# Mutating a nanobody against a HEAT repeat protein

The target is a HEAT repeat domain-containing protein from Actinokineospora: MDDKSRAELLGIVRRGEVVSATDALLCIVLNEPDNRWVEQVVLECLEAGKTEAVRQLAVTCVGHIVRLHGELVDSRLRRKLDEYAKDPTYAGLVEAARDDIEVYERRGPF

The starting nanobody, numbered sequentially along its chain: QVQLQESGGGLVQAGGSLRLSCAASGSDHPILIMGWYRQAPGKQREFVAISSGSVPADAGSVKGRFTISRDNAKNTVYLQMNSLEPEDTAVYYCNVHDENGFYWGQGTQVTVSA

Backbone model:
Amino acid sequence: MDDKSRAELLGIVRRGEVVSATDALLCIVLNEPDNRWVEQVVLECLEAGKTEAVRQLAVTCVGHIVRLHGELVDSRLRRKLDEYAKDPTYAGLVEAARDDIEVYERRGPF
Amino acid sequence: QVQLQESGGGLVQAGGSLRLSCAASGSDHPILIMGWYRQAPGKQREFVAISSGSVPADAGSVKGRFTISRDNAKNTVYLQMNSLEPEDTAVYYCNVHDENGFYWGQGTQVTVSA
């Protein structure tokens, strides 16, 4: 994505209503090739996401990052997964993300 | 109390096609994300495809053979599976996200014979 599109989508993630914010987060995660930047966006949502839906999607997106890029660069993402695993609202989402990590780490999409 | 109704699975010969459907009902909140996963015997659950809001996203290891689509008026997601191979044999699960969490369907069996 170009710099204008990244800034616009990130603004929607931070300040948008729940439907637009979840769409924008997923668009970033699925389409942005700079995985380090994507990891920072997802980490921000895990730490400070405005709604439960944004935080829930952010958990799922950790798995998508590994599926698409084969790695997690920032160790804080795994630590946040471990923290969220303790909350029953997120435990099932964490397990799905961990499944993706197990399948795709070090192998990428192919 | 989100309820998911999956359909469209079955037995098909290699090279054939199937279309899976999953209709979501009973949510008091907007349906945000809908998608498909699969699990073959003895393997971990595997991501297949995901769609959000008004713009479906096409992703996964089956690019070019499977297409996800969504009918927002019916809260229904579809998976069009073409050029099926025996390796596609699995239970396919619908996955739906609203503000309260993710919900999983009971799964529908797809069996592809040589």
């Amino acid at each position: 994505m170009d710099d204008k599109s990244r800034a616009e989508l990130l603004g929607i993630v931070r300040r948008g209503e729940v439907v637009s914010a979840t769409d924008a987060l997923l668009c970033i995660v699925l389409n942005e090739p700079d995985n380090r930047w994507v990891e920072q966006v997802v980490l921000e949502c895990l730490e400070a996401g405005k709604t439960e839906a944004v935080r829930q999607l952010a958990v799922t997106c950790v798995g998508h990052i590994v599926r698409l890029h084969g790695e997690l660069v920032d160790s804080r993402l795994r630590r946040k997964l471990d923290e969220y695993a303790k909350d029953p609202t997120y435990a099932g989402l964490v397990e799905a993300a961990r499944d993706d990590i197990e399948v795709y780490e070090r192998r990428g999409p192919f | 109390q989100v309820q998911l109704q999956e359909s469209g699975g079955g037995l098909v010969q290699a090279g054939g096609s199937l279309r899976l459907s999953c209709a979501a009902s009973g949510s008091d909140h907007p349906i945000l994300i809908m998608g498909w996963y699969r699990q073959a015997p003895g393997k971990q659950r595997e991501f297949v495809a995901i769609s959000s809001g008004s713009v479906p996203a096409d992703a996964g290891s089956v690019k070019g053979r499977f297409t996800i689509s969504r009918d927002n008026a019916k809260n229904t997601v579809y998976l069009q599976m073409n050029s099926l191979e025996p390796e596609d044999t699995a239970v396919y699960y619908c996955n739906v996200h609203d503000e309260n969490g993710f919900y999983w369907g009971q799964g529908t069996q797809v069996t592809v014979s040589a």

All structures and binding outcomes here are computed predictions, and none has been checked by experiment.

Mutant 1. G53S changes a CDR2 glycine that grazes target Asp23, and H97L replaces a CDR3 histidine that hydrogen-bonds to target Gln56 and rests on Leu57. Predicted affinity is far higher, and this mutant becomes the baseline. Ser53 makes only light contact, while Leu97 meets target Ala53. The binder's Phe102 now lies against target Gln56 and bonds to it through the backbone. That rearrangement may help, though neither mutation is tested alone.

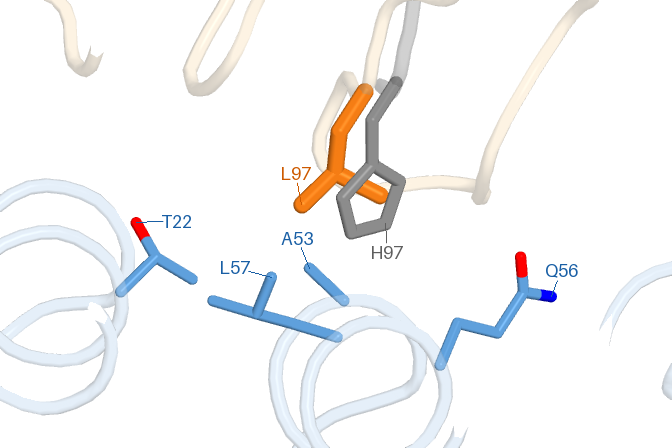
H97L, with the old side chain gray, the new one orange, and target Thr22, Ala53, Gln56 and Leu57 blue. Throughout, dashed lines are the polar contacts of just the one model drawn; the text follows the consensus of the predictions, so the two can differ.

Mutant 2. I50F alters a CDR2 contact with target Leu26 and Leu30, and F102L removes the CDR3 ring lying against target Gln56, Leu57 and Leu93. The pair is predicted to bind much worse. Phe50 adds target His64, but Leu102 keeps only Leu93 and loses the backbone bond. Leucine may be too small to cover the ring's patch.

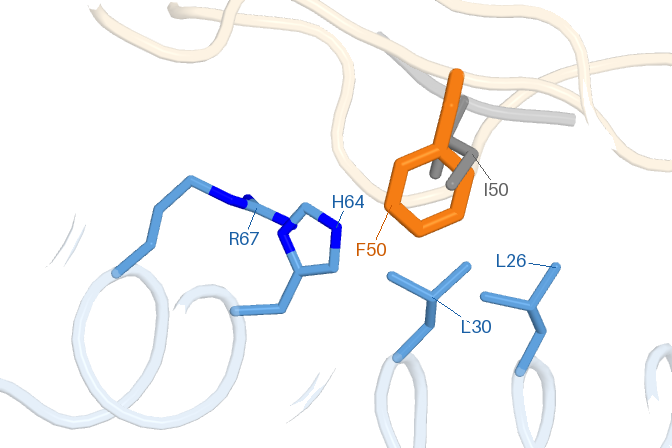
I50F beside target Leu26, Leu30, His64 and Arg67.

Mutant 3. I33K and S54K replace Ile33 in CDR1, which sits on target Leu26 and Leu57, and Ser54 in CDR2, which hydrogen-bonds to target Asp23. This mutant badly underperforms in silico. No reliable bound arrangement emerges, so its contacts are unknown. Burying a charge between two leucines is one plausible cost.

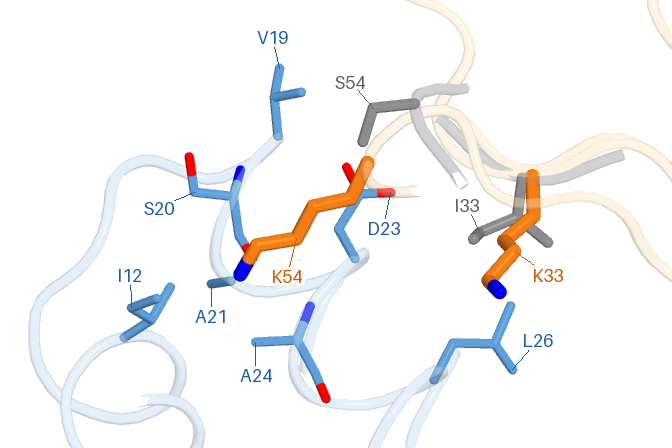
I33K and S54K overlaid on the baseline's pose, near target Val19, Asp23 and Leu26.

Mutant 4. In CDR1, L32I changes a leucine touching target Val19, and I33F enlarges the residue on target Leu26 and Leu57. Predicted affinity is much lower. Both keep their partners, and Ile32 adds target Thr22, so the contacts do not explain the drop. The ring may simply be too bulky here.

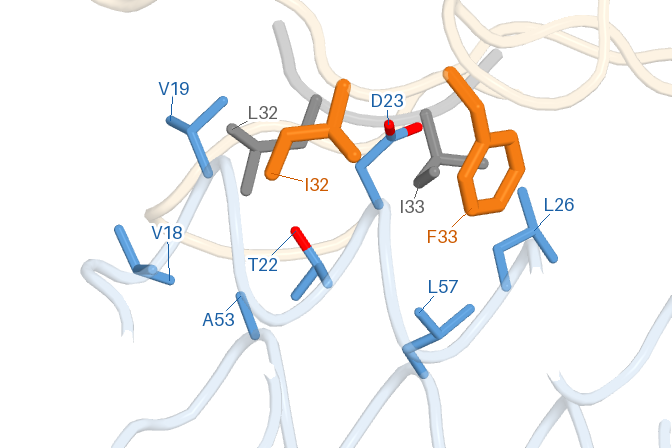
L32I and I33F with target Val19, Thr22, Leu26 and Leu57.

Mutant 5. I33V shortens the isoleucine on target Leu26 and Leu57, while S53N changes a serine that brushes target Val19 and Asp23. The mutant is predicted to bind better, and both mutations join the baseline. Each position keeps its previous contacts, leaving no clear explanation. Valine may fit the two leucines with less crowding.

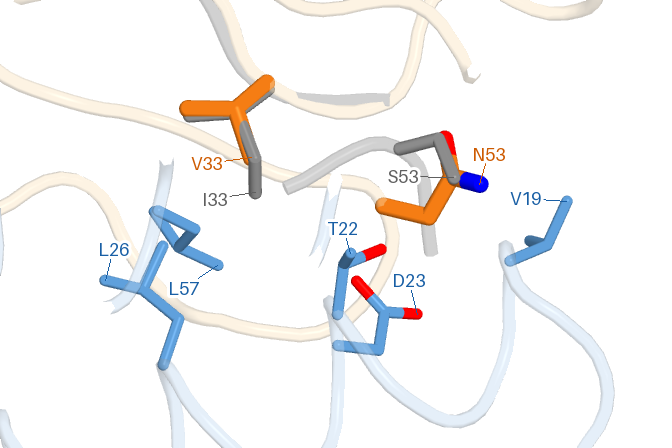
I33V and S53N near target Val19, Asp23, Leu26 and Leu57.

Mutant 6. S52E and D58E alter two polar CDR2 contacts: Ser52 hydrogen-bonds to target Asp23, and Asp58 forms a salt bridge with target Arg67. The result is far lower predicted affinity. The complex cannot be modelled with confidence, but a glutamate placed beside the target's aspartate would probably repel it.

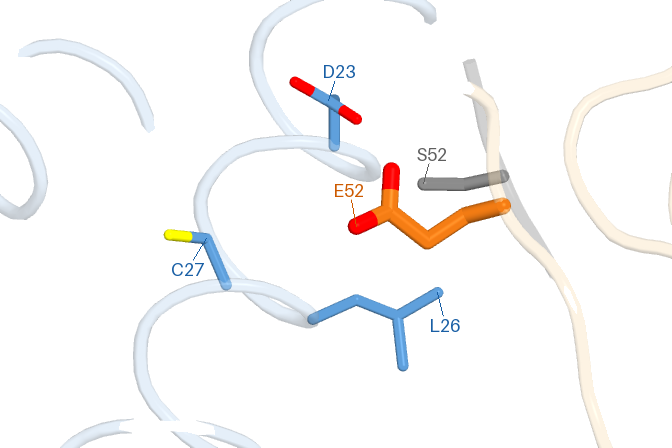
S52E beside target Asp23, Leu26 and Cys27.

Mutant 7. D58H replaces the aspartate paired with target Arg67, and G101M adds a side chain where CDR3 skims target Gln56. Together they underperform the baseline in silico by a wide margin. His58 and Met101 hardly engage those partners. Losing the charge pair or glycine's flexibility may outweigh the contacts gained nearby.

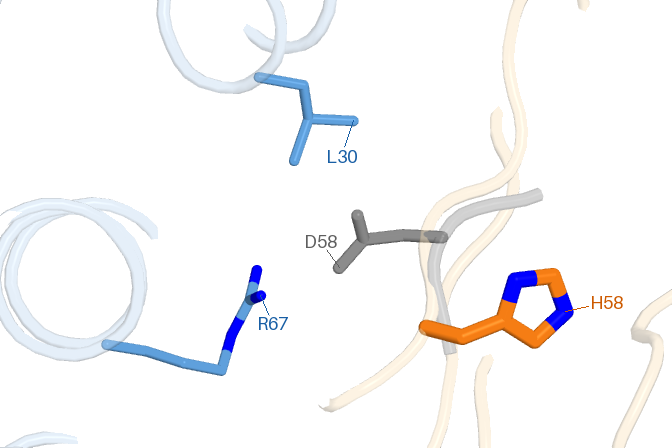
D58H with target Leu30 and Arg67.

Mutant 8. G101R and F102K put positive charges in place of the glycine near target Gln56 and the ring on target Gln56, Leu57 and Leu93. This version is predicted to bind far worse. The backbone of Arg101 bonds to target Gln56, and Lys102 bonds to target Thr60 while retaining Leu93. These hydrogen bonds apparently cannot replace the ring's broad nonpolar contact.

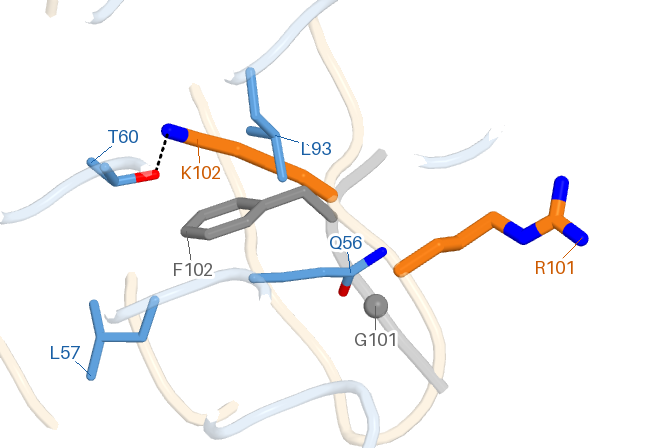
G101R and F102K facing target Gln56, Leu57, Thr60 and Leu93.

Mutant 9. V55S changes a CDR2 valine resting on target Leu26 and Cys27, and F102L again changes the ring on target Gln56, Leu57 and Leu93. Predicted affinity is lower. Ser55 has no lasting contact, and Leu102 holds only target Leu93. Reduced hydrophobic burial at either site could be responsible.

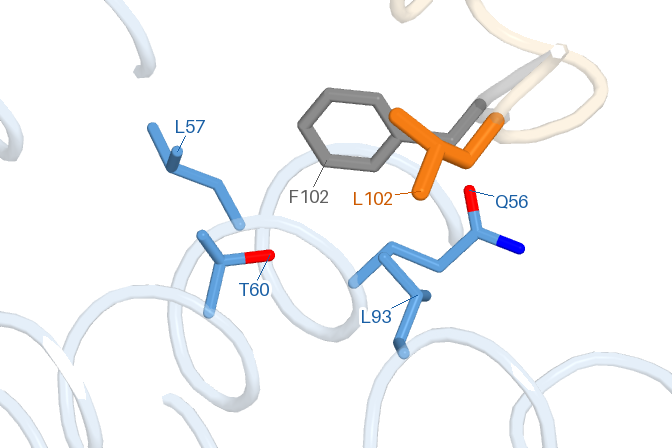
F102L facing target Gln56, Leu57, Thr60 and Leu93.

Mutant 10. L32F and I50Y introduce rings where Leu32 touches target Val19 and Ile50 touches target Leu26. In silico, the mutant underperforms severely. Phe32 spreads over target Val18, Val19 and Thr22, while Tyr50 leaves Leu26 for target Thr60 and His64. Taken with mutant 2, this suggests that position 50 accommodates aromatics poorly, although both cases include a second mutation.

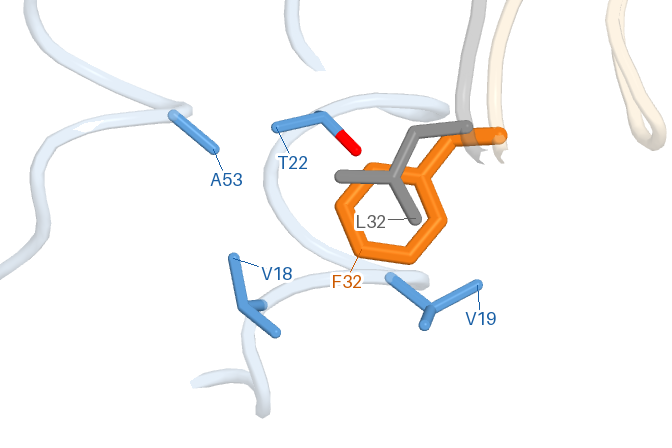
L32F among target Val18, Val19, Thr22 and Ala53.

Mutant 11. L97I and D98E are conservative CDR3 changes at a leucine lying on target Ala53 and an aspartate just reaching it. The pair is predicted to bind worse. Ile97 adds target Gln56 and Leu57, and Glu98 stays peripheral. However, the binder's Phe102 loses its backbone bond to target Gln56, so the loop may sit less comfortably.

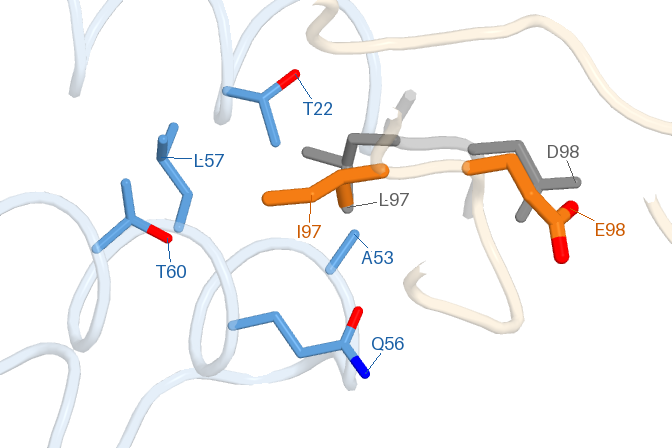
L97I and D98E near target Ala53, Gln56 and Leu57.

Mutant 12. N53S restores serine where asparagine grazes target Val19 and Asp23, and P56A replaces a CDR2 proline with no stable target contact. The mutant outperforms the baseline in silico and takes its place. Ser53 now bonds to target Asp23 through both side chain and backbone. Ala56 brushes target Leu30 and the binder's Ala57 settles against it, though binder Asp58 loses its salt bridge. Since Ser53 lacked these bonds in mutant 1, removing the rigid proline may let the loop adjust.

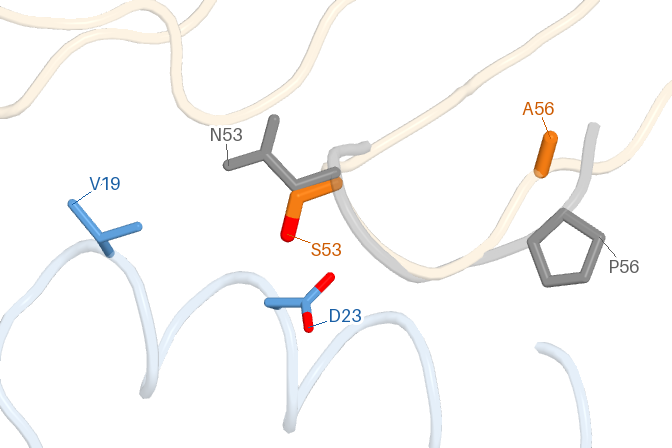
N53S and P56A with target Val19 and Asp23.

Mutant 13. V33M lengthens the residue on target Leu26 and Leu57, and E99D shortens a CDR3 glutamate at the fringe of target Val18, Glu52 and Ala53. Predicted affinity comes out lower. Met33 adds target Thr22 and Asp99 remains marginal, but binder Ile50 and Ser52 lose some packing. A longer residue at 33 may nudge CDR2 out of place.

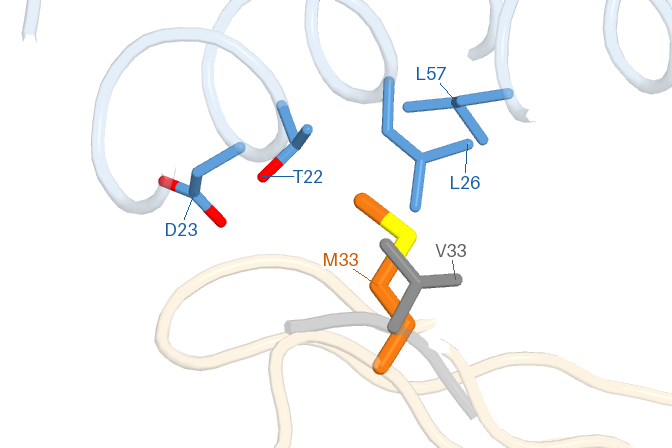
V33M among target Thr22, Asp23, Leu26 and Leu57.

Mutant 14. L32I reshapes the leucine covering target Val18, Val19 and Thr22, while S51G trims a CDR2 serine that scarcely reaches target Leu26. Predicted affinity is about the same, so the baseline stays. Ile32 retains only target Val19, and Gly51 remains marginal. Gains elsewhere, such as binder Ile50 meeting target Leu30, may compensate.

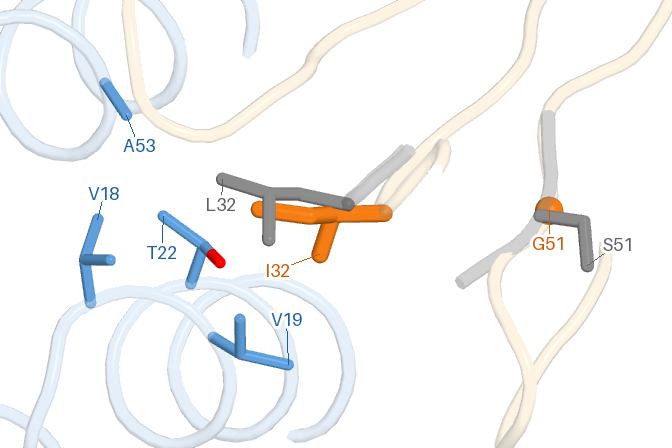
L32I and S51G with target Val18, Val19, Thr22 and Ala53.

Mutant 15. S53R replaces a serine bonded to target Asp23, and A57G removes a CDR2 methyl group from target Leu30. The mutant roughly matches the baseline in silico and is not kept. Arg53 leans on target Val19 instead, and Gly57 loosens its contact. A new backbone bond from binder Asp58 to target Arg67 may offset the losses.

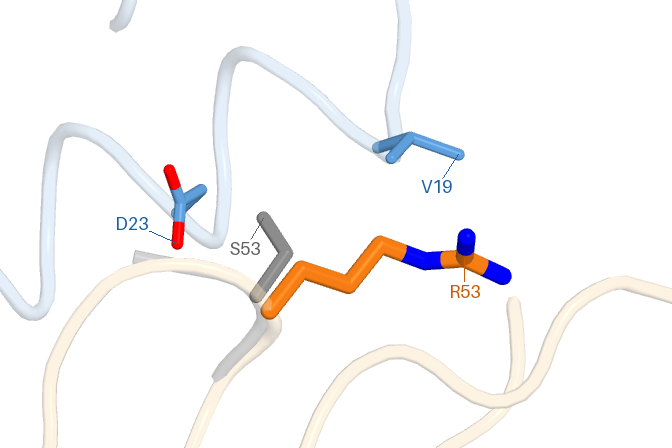
S53R beside target Val19 and Asp23.

Mutant 16. L32P and L97I change two leucines, the first on target Val18, Val19 and Thr22 and the second on target Ala53. They are predicted to bind much worse than the baseline. Pro32 keeps all three partners, and Ile97 adds target Gln56 and Leu57, but binder Phe102 loses Leu57. As in mutant 11, Ile97 may disturb Phe102, and proline may also strain CDR1.

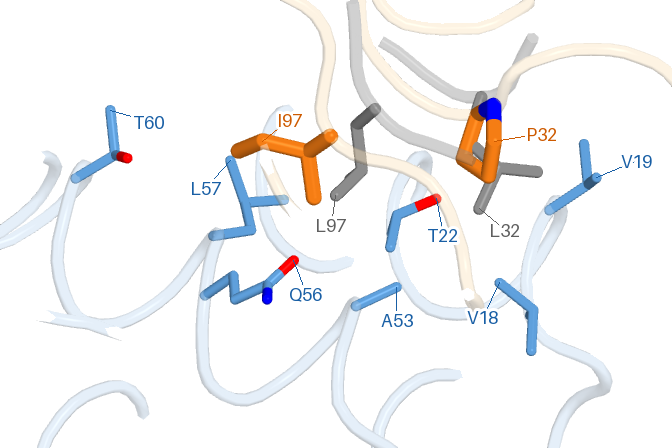
L32P and L97I near target Val18, Val19, Thr22, Ala53, Gln56 and Leu57.

Mutant 17. S54Y replaces a serine whose side chain and backbone both bond to target Asp23, and A56N changes the alanine skimming target Leu30. This combination underperforms in silico. Tyr54 merely rests against the aspartate, and Asn56 finds no steady partner. The lost hydrogen bonds are a likely cost.

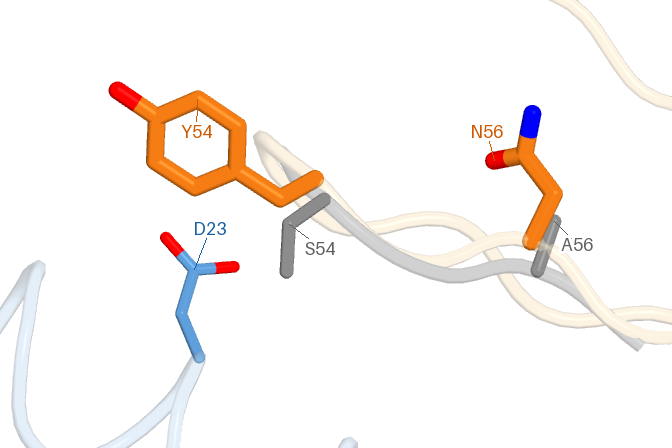
S54Y and A56N with target Asp23.

Mutant 18. S52N and S54R enlarge two serines that hydrogen-bond to target Asp23. Predicted affinity is lower than the baseline's. Asn52 keeps its bond and adds target Leu26, but Arg54 only brushes target Leu9, Asp23 and Cys27, and binder Ser53 loses its backbone bond. Close hydrogen-bond geometry seems to matter more here than an opposite charge.

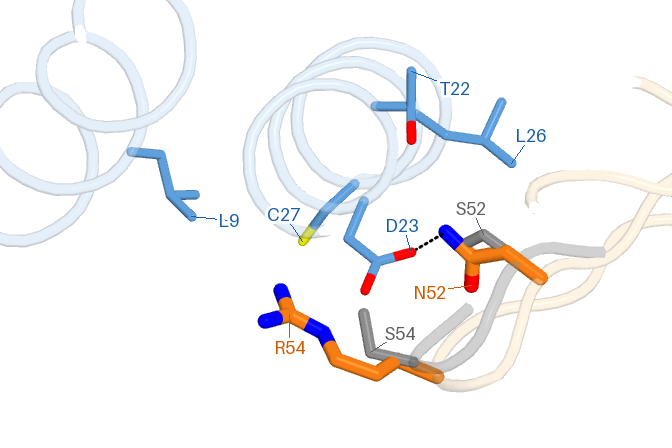
S52N and S54R near target Leu9, Asp23, Leu26 and Cys27.

Mutant 19. I50V shortens the isoleucine on target Leu26 and His64, and A57H enlarges the alanine on target Leu30. Predicted affinity is essentially unchanged, and the baseline stands. Val50 makes only faint contact, while His57 keeps Leu30 and hydrogen-bonds to target Arg67. The loss and the gain may cancel.

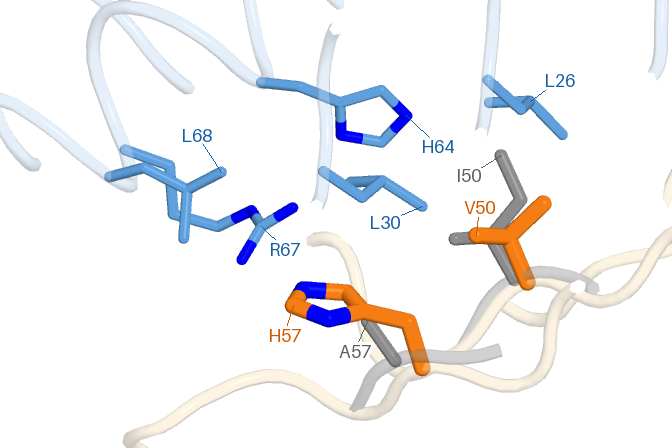
I50V and A57H near target Leu26, Leu30, His64 and Arg67.

The best design overall is mutant 12, which carries I33V, G53S, P56A and H97L and is predicted to bind far better than the start: QVQLQESGGGLVQAGGSLRLSCAASGSDHPILVMGWYRQAPGKQREFVAISSSSVAADAGSVKGRFTISRDNAKNTVYLQMNSLEPEDTAVYYCNVLDENGFYWGQGTQVTVSA

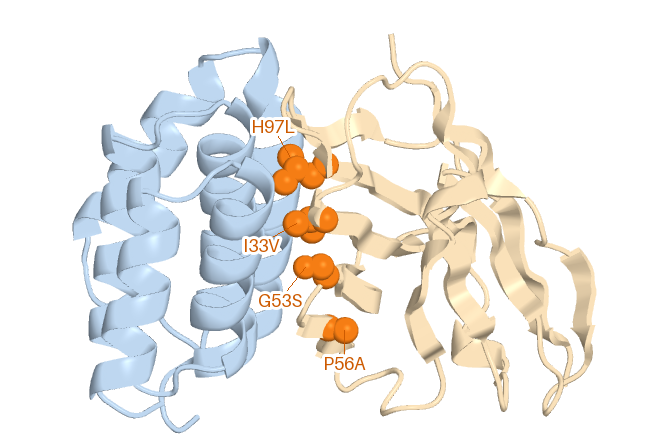
The final complex, with the target pale blue, the binder pale orange, and side chains that differ from the start as orange spheres.

The predictions favor small hydrogen-bonding residues around target Asp23, supplied by binder Ser52, Ser53 and Ser54, with alanine rather than proline nearby at 56. Position 53 appears the most tolerant of the three serines.

They also favor closely fitted hydrophobic side chains. Binder Leu32 covers target Val18, Val19 and Thr22, while binder Val33, Ile50 and Val55 gather around target Leu26. In CDR3, Leu97 meets target Ala53, and the aromatic Phe102 spans target Gln56, Leu57 and Leu93. The framework adds Gln44 against target Asp99 and Glu102, and Phe47 against target His64 and Arg67, although neither position is varied here.

Because mutations come in pairs, what to avoid is an inference. In the binder, the predictions disfavor large or charged residues at 33, aromatics at 50, an acid at 52, bulky residues at 54, isoleucine at 97 and loss of the ring at 102. Extra contacts alone are a poor guide, since several mutants gain them and still have lower predicted affinity.